The target is an Asteraceae protein, or one domain of it, described as nucleotide-binding, alpha-beta plait.

Target sequence: MSWLLQVLLQGIPPNATIEDIERFLAGCDYDSSNIRLFFRQGASGSIRMALVNFLTPTAAMSAMITKNRGFCYNNQISMHVLQ

Starting minibinder sequence: EEEEEEEDLSERRLRLFNEAFEILDAAQSALQKAARGGKDQEKVRERAWKLRRAFVRFLEAAGAEDESEEFEVEEAGEELLEAFRELAALARAV

A model of the two together, with the target as the first chain:
């Protein structure tokens, strides 16, 4: 019911904002009211992750095809669909 | 009792994150086995839902901007491992 297709974005700069994530995802059909940010402790310091709900599986796959390995600032973003 | 060494909180959370992602990767394989094995797909979906929910709760605890209680992080990690074990058992049942 509330099971939307969720995609985890990894590698986000620690100072990035929700607006930076929205800019990275420009053109994608995601739920802009439900972007969640998390910190991940890394060996060289913390990095951010974002959990994004997509409206349909097709929207999530399109985002994977077009945005995976894209850049947010100087950081390459990897995307992972959660099943 | 010497297992209570001075591991830094950051190092502990790094280890827990690595373990959580390893569990998530292993869960994908277990889901494929369960789907191919003719298992009850309703049970497979329930196990997958439980696993994903536990993983998101782990992210909420371990990746919060504010400090979380360490026992909450550990409890979420244990729930994630348990959810994985249930999924793996379903995938291996013949």
């Amino acid at each position: 019911m509330s099971w939307l297709l969720q995609v985890l974005l990894q590698g986000i700069p620690p100072n990035a904002t929700i607006e930076d994530i929205e800019r990275f995802l420009a053109g994608c059909d995601y739920d802009s009211s439900n972007i969640r940010l998390f910190f991940r402790q890394g060996a060289s310091g913390s990095i951010r992750m974002a959990l994004v709900n997509f409206l349909t599986p097709t929207a999530a796959m399109s985002a994977m095809i077009t945005k995976n390995r894209g850049f947010c600032y100087n950081n390459q973003i990897s995307m992972h669909v959660l099943q | 009792e010497e297992e209570e060494e001075e591991e830094d909180l950051s190092e502990r959370r790094l280890r827990l994150f690595n373990e959580a992602f390893e569990i998530l990767d292993a869960a994908q394989s277990a889901l494929q086995k369960a789907a191919r094995g003719g298992k009850d797909q309703e049970k497979v979906r329930e196990r997958a839902w439980k696993l994903r929910r536990a993983f998101v709760r782990f992210l909420e605890a371990a990746g919060a901007e504010d400090e979380s209680e360490e026992f909450e992080v550990e409890e979420a990690g244990e729930e994630l491992l348990e959810a994985f074990r249930e999924l793996a058992a379903l995938a291996r049942a013949v």

Every structure and binding outcome described here is computed rather than measured.

## Candidate 1

L14Y+V56Q+L59M replaces binder residues that rest on the target: Leu14 on Gln41 and Gly42, Val56 on Leu51, and Leu59 on Phe38. With these changes in place, predicted binding falls sharply. No reliable complex emerges, though polar glutamine plausibly suits the target's hydrophobic Leu51 poorly.

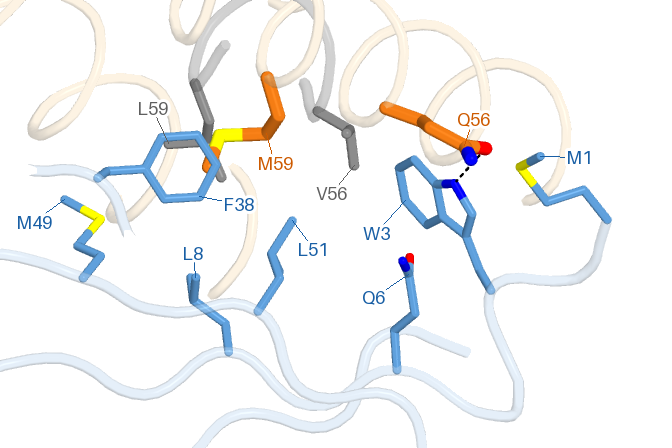
L59M and V56Q near target Phe38, Met49 and Leu51, with old side chains gray, new ones orange and target residues blue. Only one of the repeated predictions is pictured each time, with dashes for its possible hydrogen bonds; a bond that most other predictions lack is treated as absent in the text.

## Candidate 2

S10L+L14D alters the binder's first helix, where Ser10 grazes target Gln41 and Leu14 lies against Gln41 and Gly42. The complex is predicted to form more readily, and both changes are kept. Both new residues touch target Gly42, and Asp14 hydrogen-bonds to the backbone of target Ala43, suggesting that this loop welcomes a polar partner.

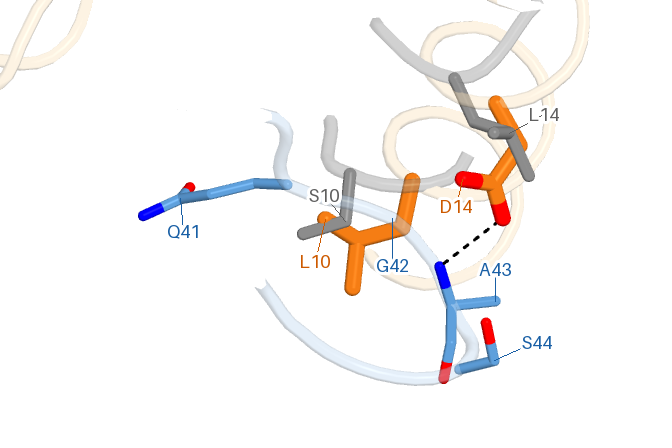
L14D and S10L beside target Gln41 through Ser44.

## Candidate 3

W49N+R52Y+G63M alters the second helix. Binder Trp49 touches target Trp3, Arg52 touches target Trp3, Leu82 and Gln83, and Gly63 shares a backbone hydrogen bond with target Phe39. Against the best design so far, the candidate loses heavily on predicted affinity. Its placement is uncertain, but a side chain at position 63 may obstruct the backbones' close approach.

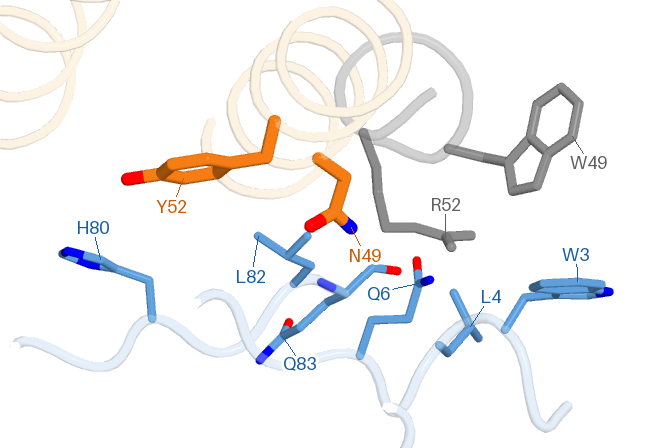
R52Y and W49N near target Trp3, Leu82 and Gln83.

## Candidate 4

D14N+L24N+G63E replaces binder residues that meet the target's Gly42–Ala43 loop, Leu82 and Phe39 backbone, respectively. In simulations, the candidate binds far less favorably than the best design so far. No dependable arrangement is found; lost hydrophobic packing at 24 or crowding at 63 could contribute.

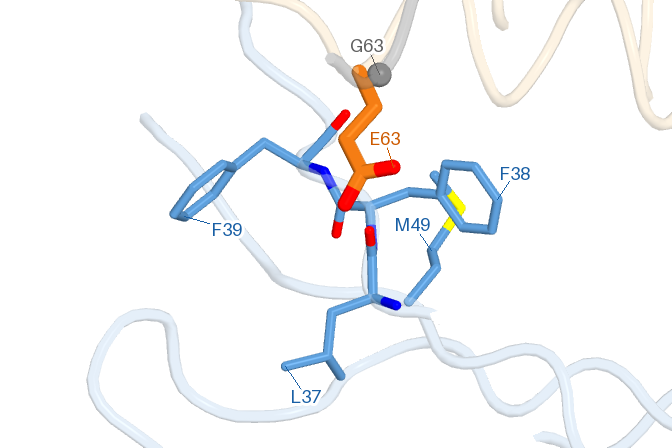
G63E, laid onto the earlier design's pose, near target Phe38 and Phe39.

## Candidate 5

V56D+E60K replaces binder Val56, which contacts target Leu51, and Glu60, which lies against target Phe38 and forms a salt bridge with Arg36. The prediction is much weaker binding. No trustworthy structure results, but both changes look unfavorable: one puts a charge beside leucine, and the other brings like charges together.

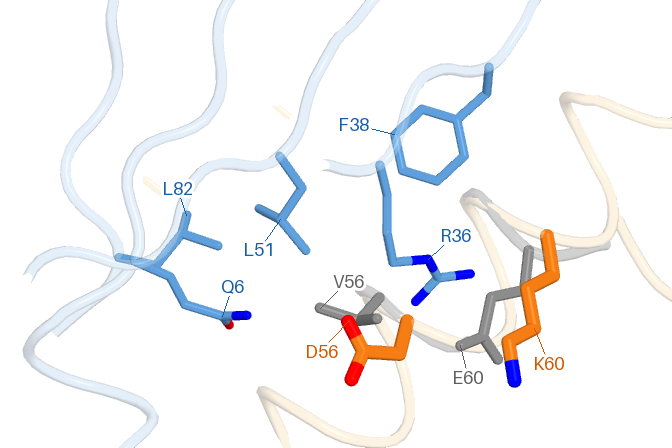
E60K and V56D near target Arg36, Phe38 and Leu51.

## Candidate 6

D14G+A48L changes binder Asp14, which contacts target Gly42 and Ala43, and Ala48, which just reaches target Gln83. With this pair in place, predicted binding falls. Leu48 settles against Gln83, but this probably cannot offset the hydrogen bond to Ala43 lost with the aspartate.

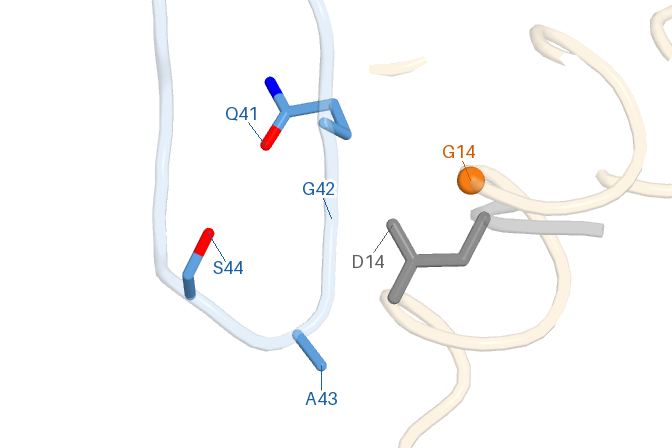
D14G beside target Gln41 through Ser44.

## Candidate 7

Q28N+A35R alters the first helix, where Gln28 skims target Val81 and Gln83 and Ala35 has no lasting contact. The complex is expected to form more readily, and both changes carry forward. Asn28 hydrogen-bonds to the Val81 backbone, while Arg35 finds no steady partner. The shorter amide may fit this target strand better.

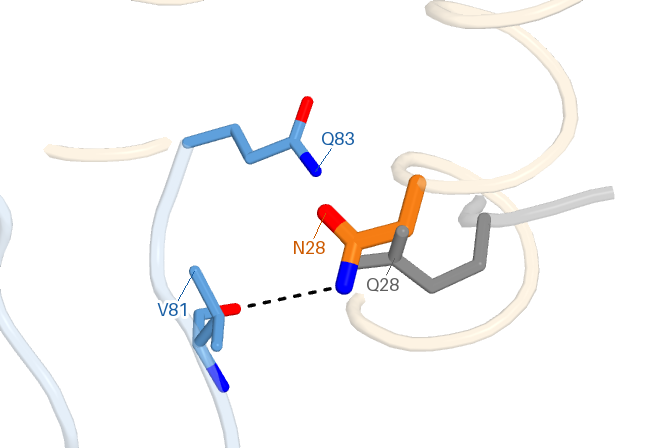
Q28N beside target Val81 and Gln83.

## Candidate 8

L10Y+A62E replaces binder Leu10, against target Gly42, and Ala62, at the fringe of target Phe39. The candidate loses by a wide margin to the best design so far on computed affinity. Tyr10 adds contact with target Gln41, and Glu62 forms a salt bridge with target Arg40. However, binder Asn18 loses its hydrogen bond to Arg40, and binder Arg52 and Gly63 also lose hydrogen bonds. Glu62 may draw Arg40 out of position.

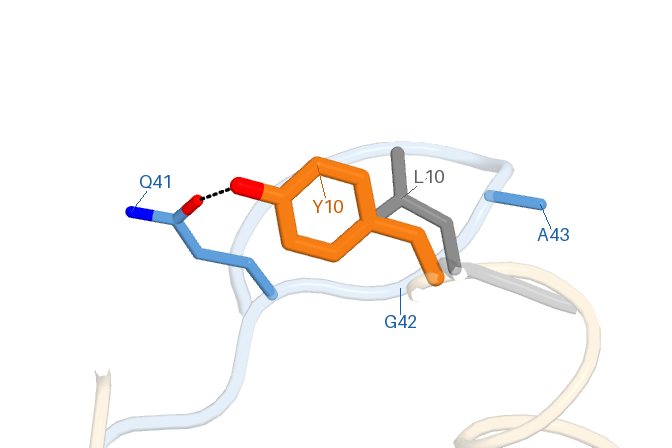
L10Y beside target Gln41, Gly42 and Ala43.

## Candidate 9

L31F+L59M+E60V changes binder Leu31, on target Gln83; Leu59, on target Leu8, Phe38 and Met49; and Glu60, on target Arg36 and Phe38. Modelled binding is far less favorable than for the best design so far. Phe31 additionally reaches target Trp3, and Met59 target Leu51. The added packing apparently cannot repay the lost salt bridges to target Arg36 and Arg48 and the lost hydrogen bonds from binder Asn18 and Gly63.

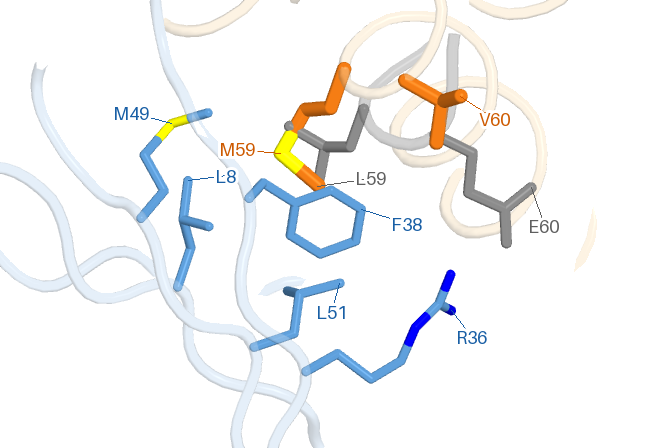
L59M and E60V near target Arg36, Phe38 and Leu51.

## Candidate 10

L10Y+F17T+L31I changes binder Leu10, on target Gly42; Phe17, on target Arg40 and Met49; and Leu31, on target Gln83. The prediction is improved binding, and all three are kept. Tyr10 spans target Gln41 and Gly42, Thr17 retains Arg40, and Ile31 retains Gln83. Binder Gly63 shifts its hydrogen bond from target Phe39 to Gln41. No single change can be credited, but the result points to A62E as the likelier liability in candidate 8.

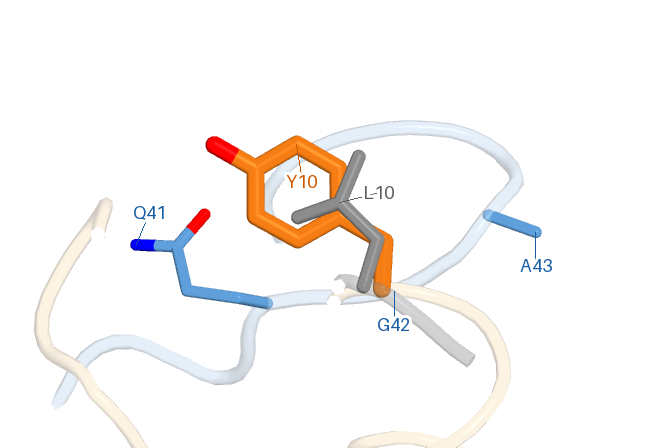
L10Y near target Gln41, Gly42 and Ala43.

## Candidate 11

R52K+A62E replaces binder Arg52, which touches target Leu82 and hydrogen-bonds to the Gln83 backbone, and Ala62, which brushes target Gln41. With both in place, predicted binding drops steeply. Lys52 keeps the packing without the hydrogen bond, and Glu62 hardly engages. Binder Asn18 again releases target Arg40, suggesting the same disturbance by Glu62.

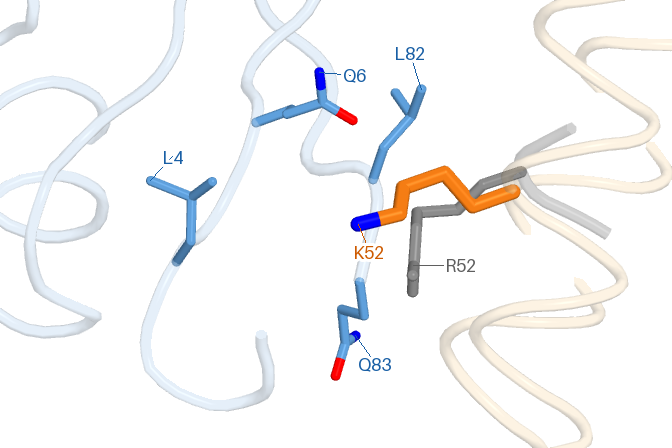
R52K near target Leu82 and Gln83.

## Candidate 12

F21I+R52K pairs the same Arg52 change with replacement of binder Phe21, which sits against target Leu8, Gln10, Met49 and His80. The complex is predicted to form about as readily, so the best design so far stands. Ile21 keeps only Leu8 and His80, and Lys52 only target Leu82. A new hydrogen bond from binder Asp25 to His80 may compensate.

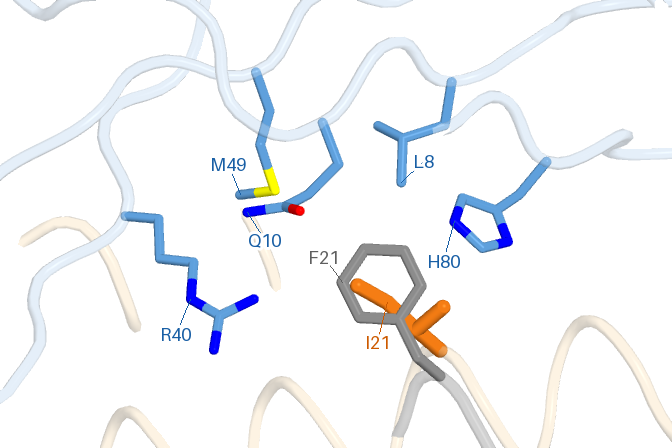
F21I near target Leu8, Gln10, Met49 and His80.

## Candidate 13

L24Y+R35V+R52N alters the binder surface facing the target's C-terminus: Leu24 lightly touches target His80 through Leu82, and both arginines hydrogen-bond to target Gln83. The candidate trails the best design so far by a long way on predicted affinity. Tyr24 and Asn52 both bond to the Gln83 backbone, but Val35 has no steady contact, binder Asn28 releases target Val81, and binder Phe21 loses packing. The bulky tyrosine may displace its neighbors.

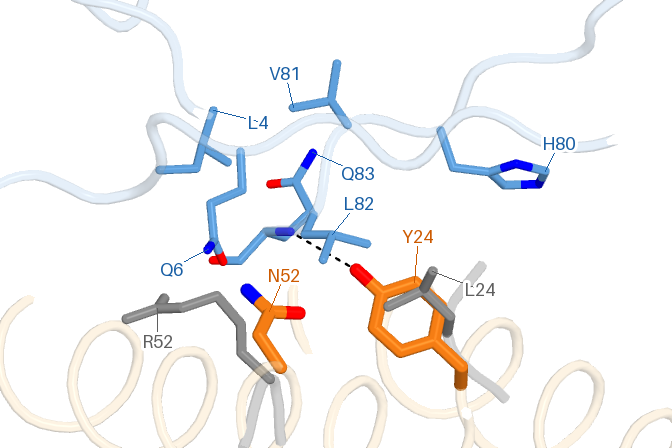
R52N and L24Y beside target His80 through Gln83.

## Candidate 14

E5L+F21I+A62E changes binder Glu5, a loop residue without lasting contacts; Phe21, on the patch around target Leu8; and Ala62, close to target Gln41. In simulations, binding is less favorable than for the best design so far. Leu5 stays unengaged, Ile21 loses target Met49, and Glu62 pairs with target Arg40. As in every A62E candidate, binder Asn18 loses its bond to Arg40, a probable cost.

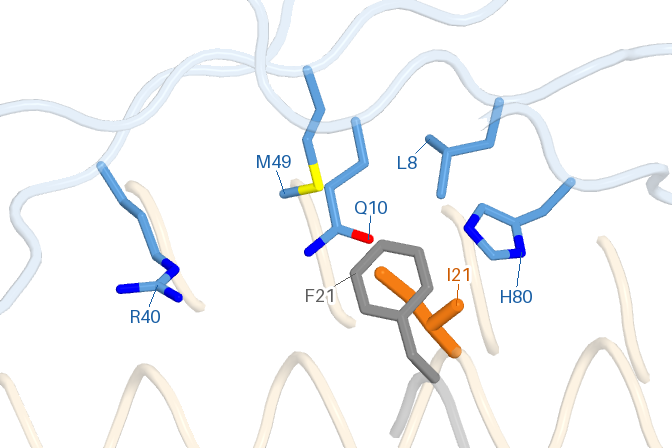
F21I near target Leu8, Arg40 and Met49.

## Candidate 15

Y10W+D25T+V56I changes binder Tyr10, on target Gln41 and Gly42; Asp25, scarcely touching target His80; and Val56, now on target Phe38. The prediction is stronger binding, and all three are adopted. Trp10 keeps the loop contacts, Thr25 has no steady partner, and Ile56 reaches target Phe38, Leu51 and Leu82. Isoleucine may fill this hydrophobic patch better, although its effect is not isolated.

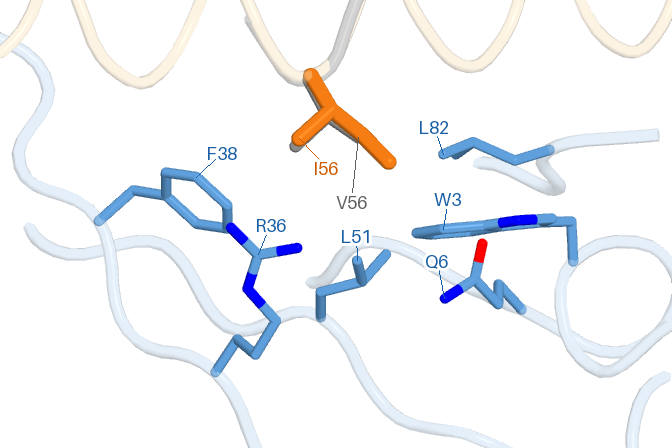
V56I near target Phe38, Leu51 and Leu82.

## Candidate 16

D8R+F21I changes binder Asp8, a loop residue with no persistent contact, and Phe21, still on target Leu8, Gln10, Met49 and His80. With these in place, computed binding falls greatly. Arg8 remains unengaged, Ile21 gives up Gln10 and Met49, and binder Asp14, Ile56 and Leu59 lose contacts. Since F21I also appears in a level result, its lost packing alone does not explain so large a drop.

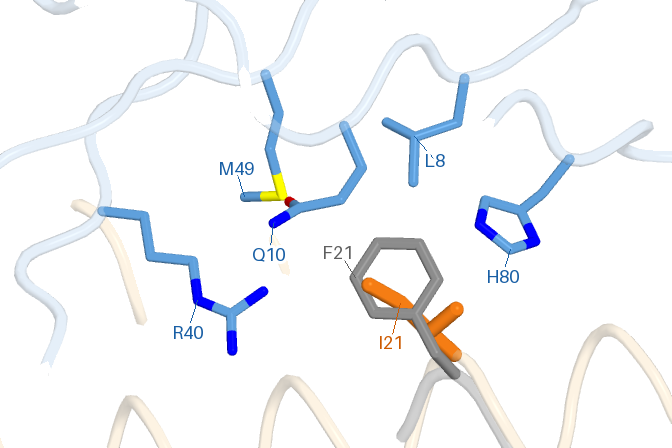
F21I beside target Leu8, Gln10, Met49 and His80.

## What the predictions favor

Candidate 15 is the best design overall and is predicted to bind far better than the start. It carries S10W+L14D+F17T+D25T+Q28N+L31I+A35R+V56I.

Final sequence: EEEEEEEDLWERRDRLTNEAFEILTAANSAIQKARRGGKDQEKVRERAWKLRRAFIRFLEAAGAEDESEEFEVEEAGEELLEAFRELAALARAV

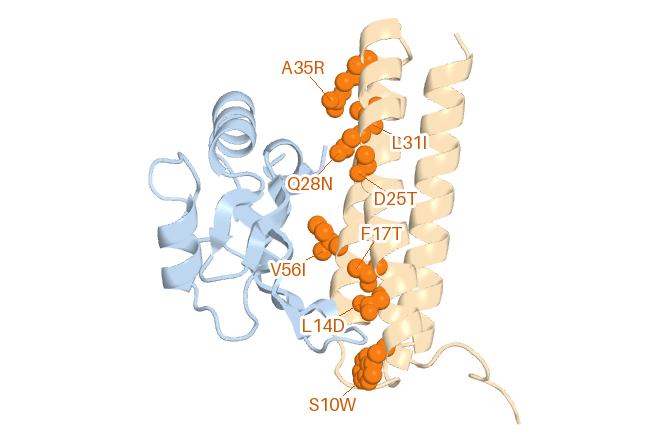
The final complex, with the target pale blue, the binder pale orange and side chains that differ from the start as orange spheres.

The predictions favor a hydrophobic center, with binder Phe21, Leu24, Phe55, Ile56 and Leu59 covering target Leu8, Phe38, Met49, Leu51 and Leu82. Along target Arg40 through Ala43, they favor an aromatic residue at binder position 10, compact polar side chains at 14, 17 and 18, and glycine at 63. Binder Asn28, Arg35 and Arg52 supply hydrogen bonds to the target's C-terminal stretch, with Ile31 packed alongside, and acidic Glu60 pairs with target Arg36.

The predictions disfavor candidates with polar or charged residues at 56, methionine at 59, no acid at 14 or 60, glutamate at 62, or a side chain at 63, although each of these appears only alongside other changes. A new contact tends not to help when established hydrogen bonds are lost with it.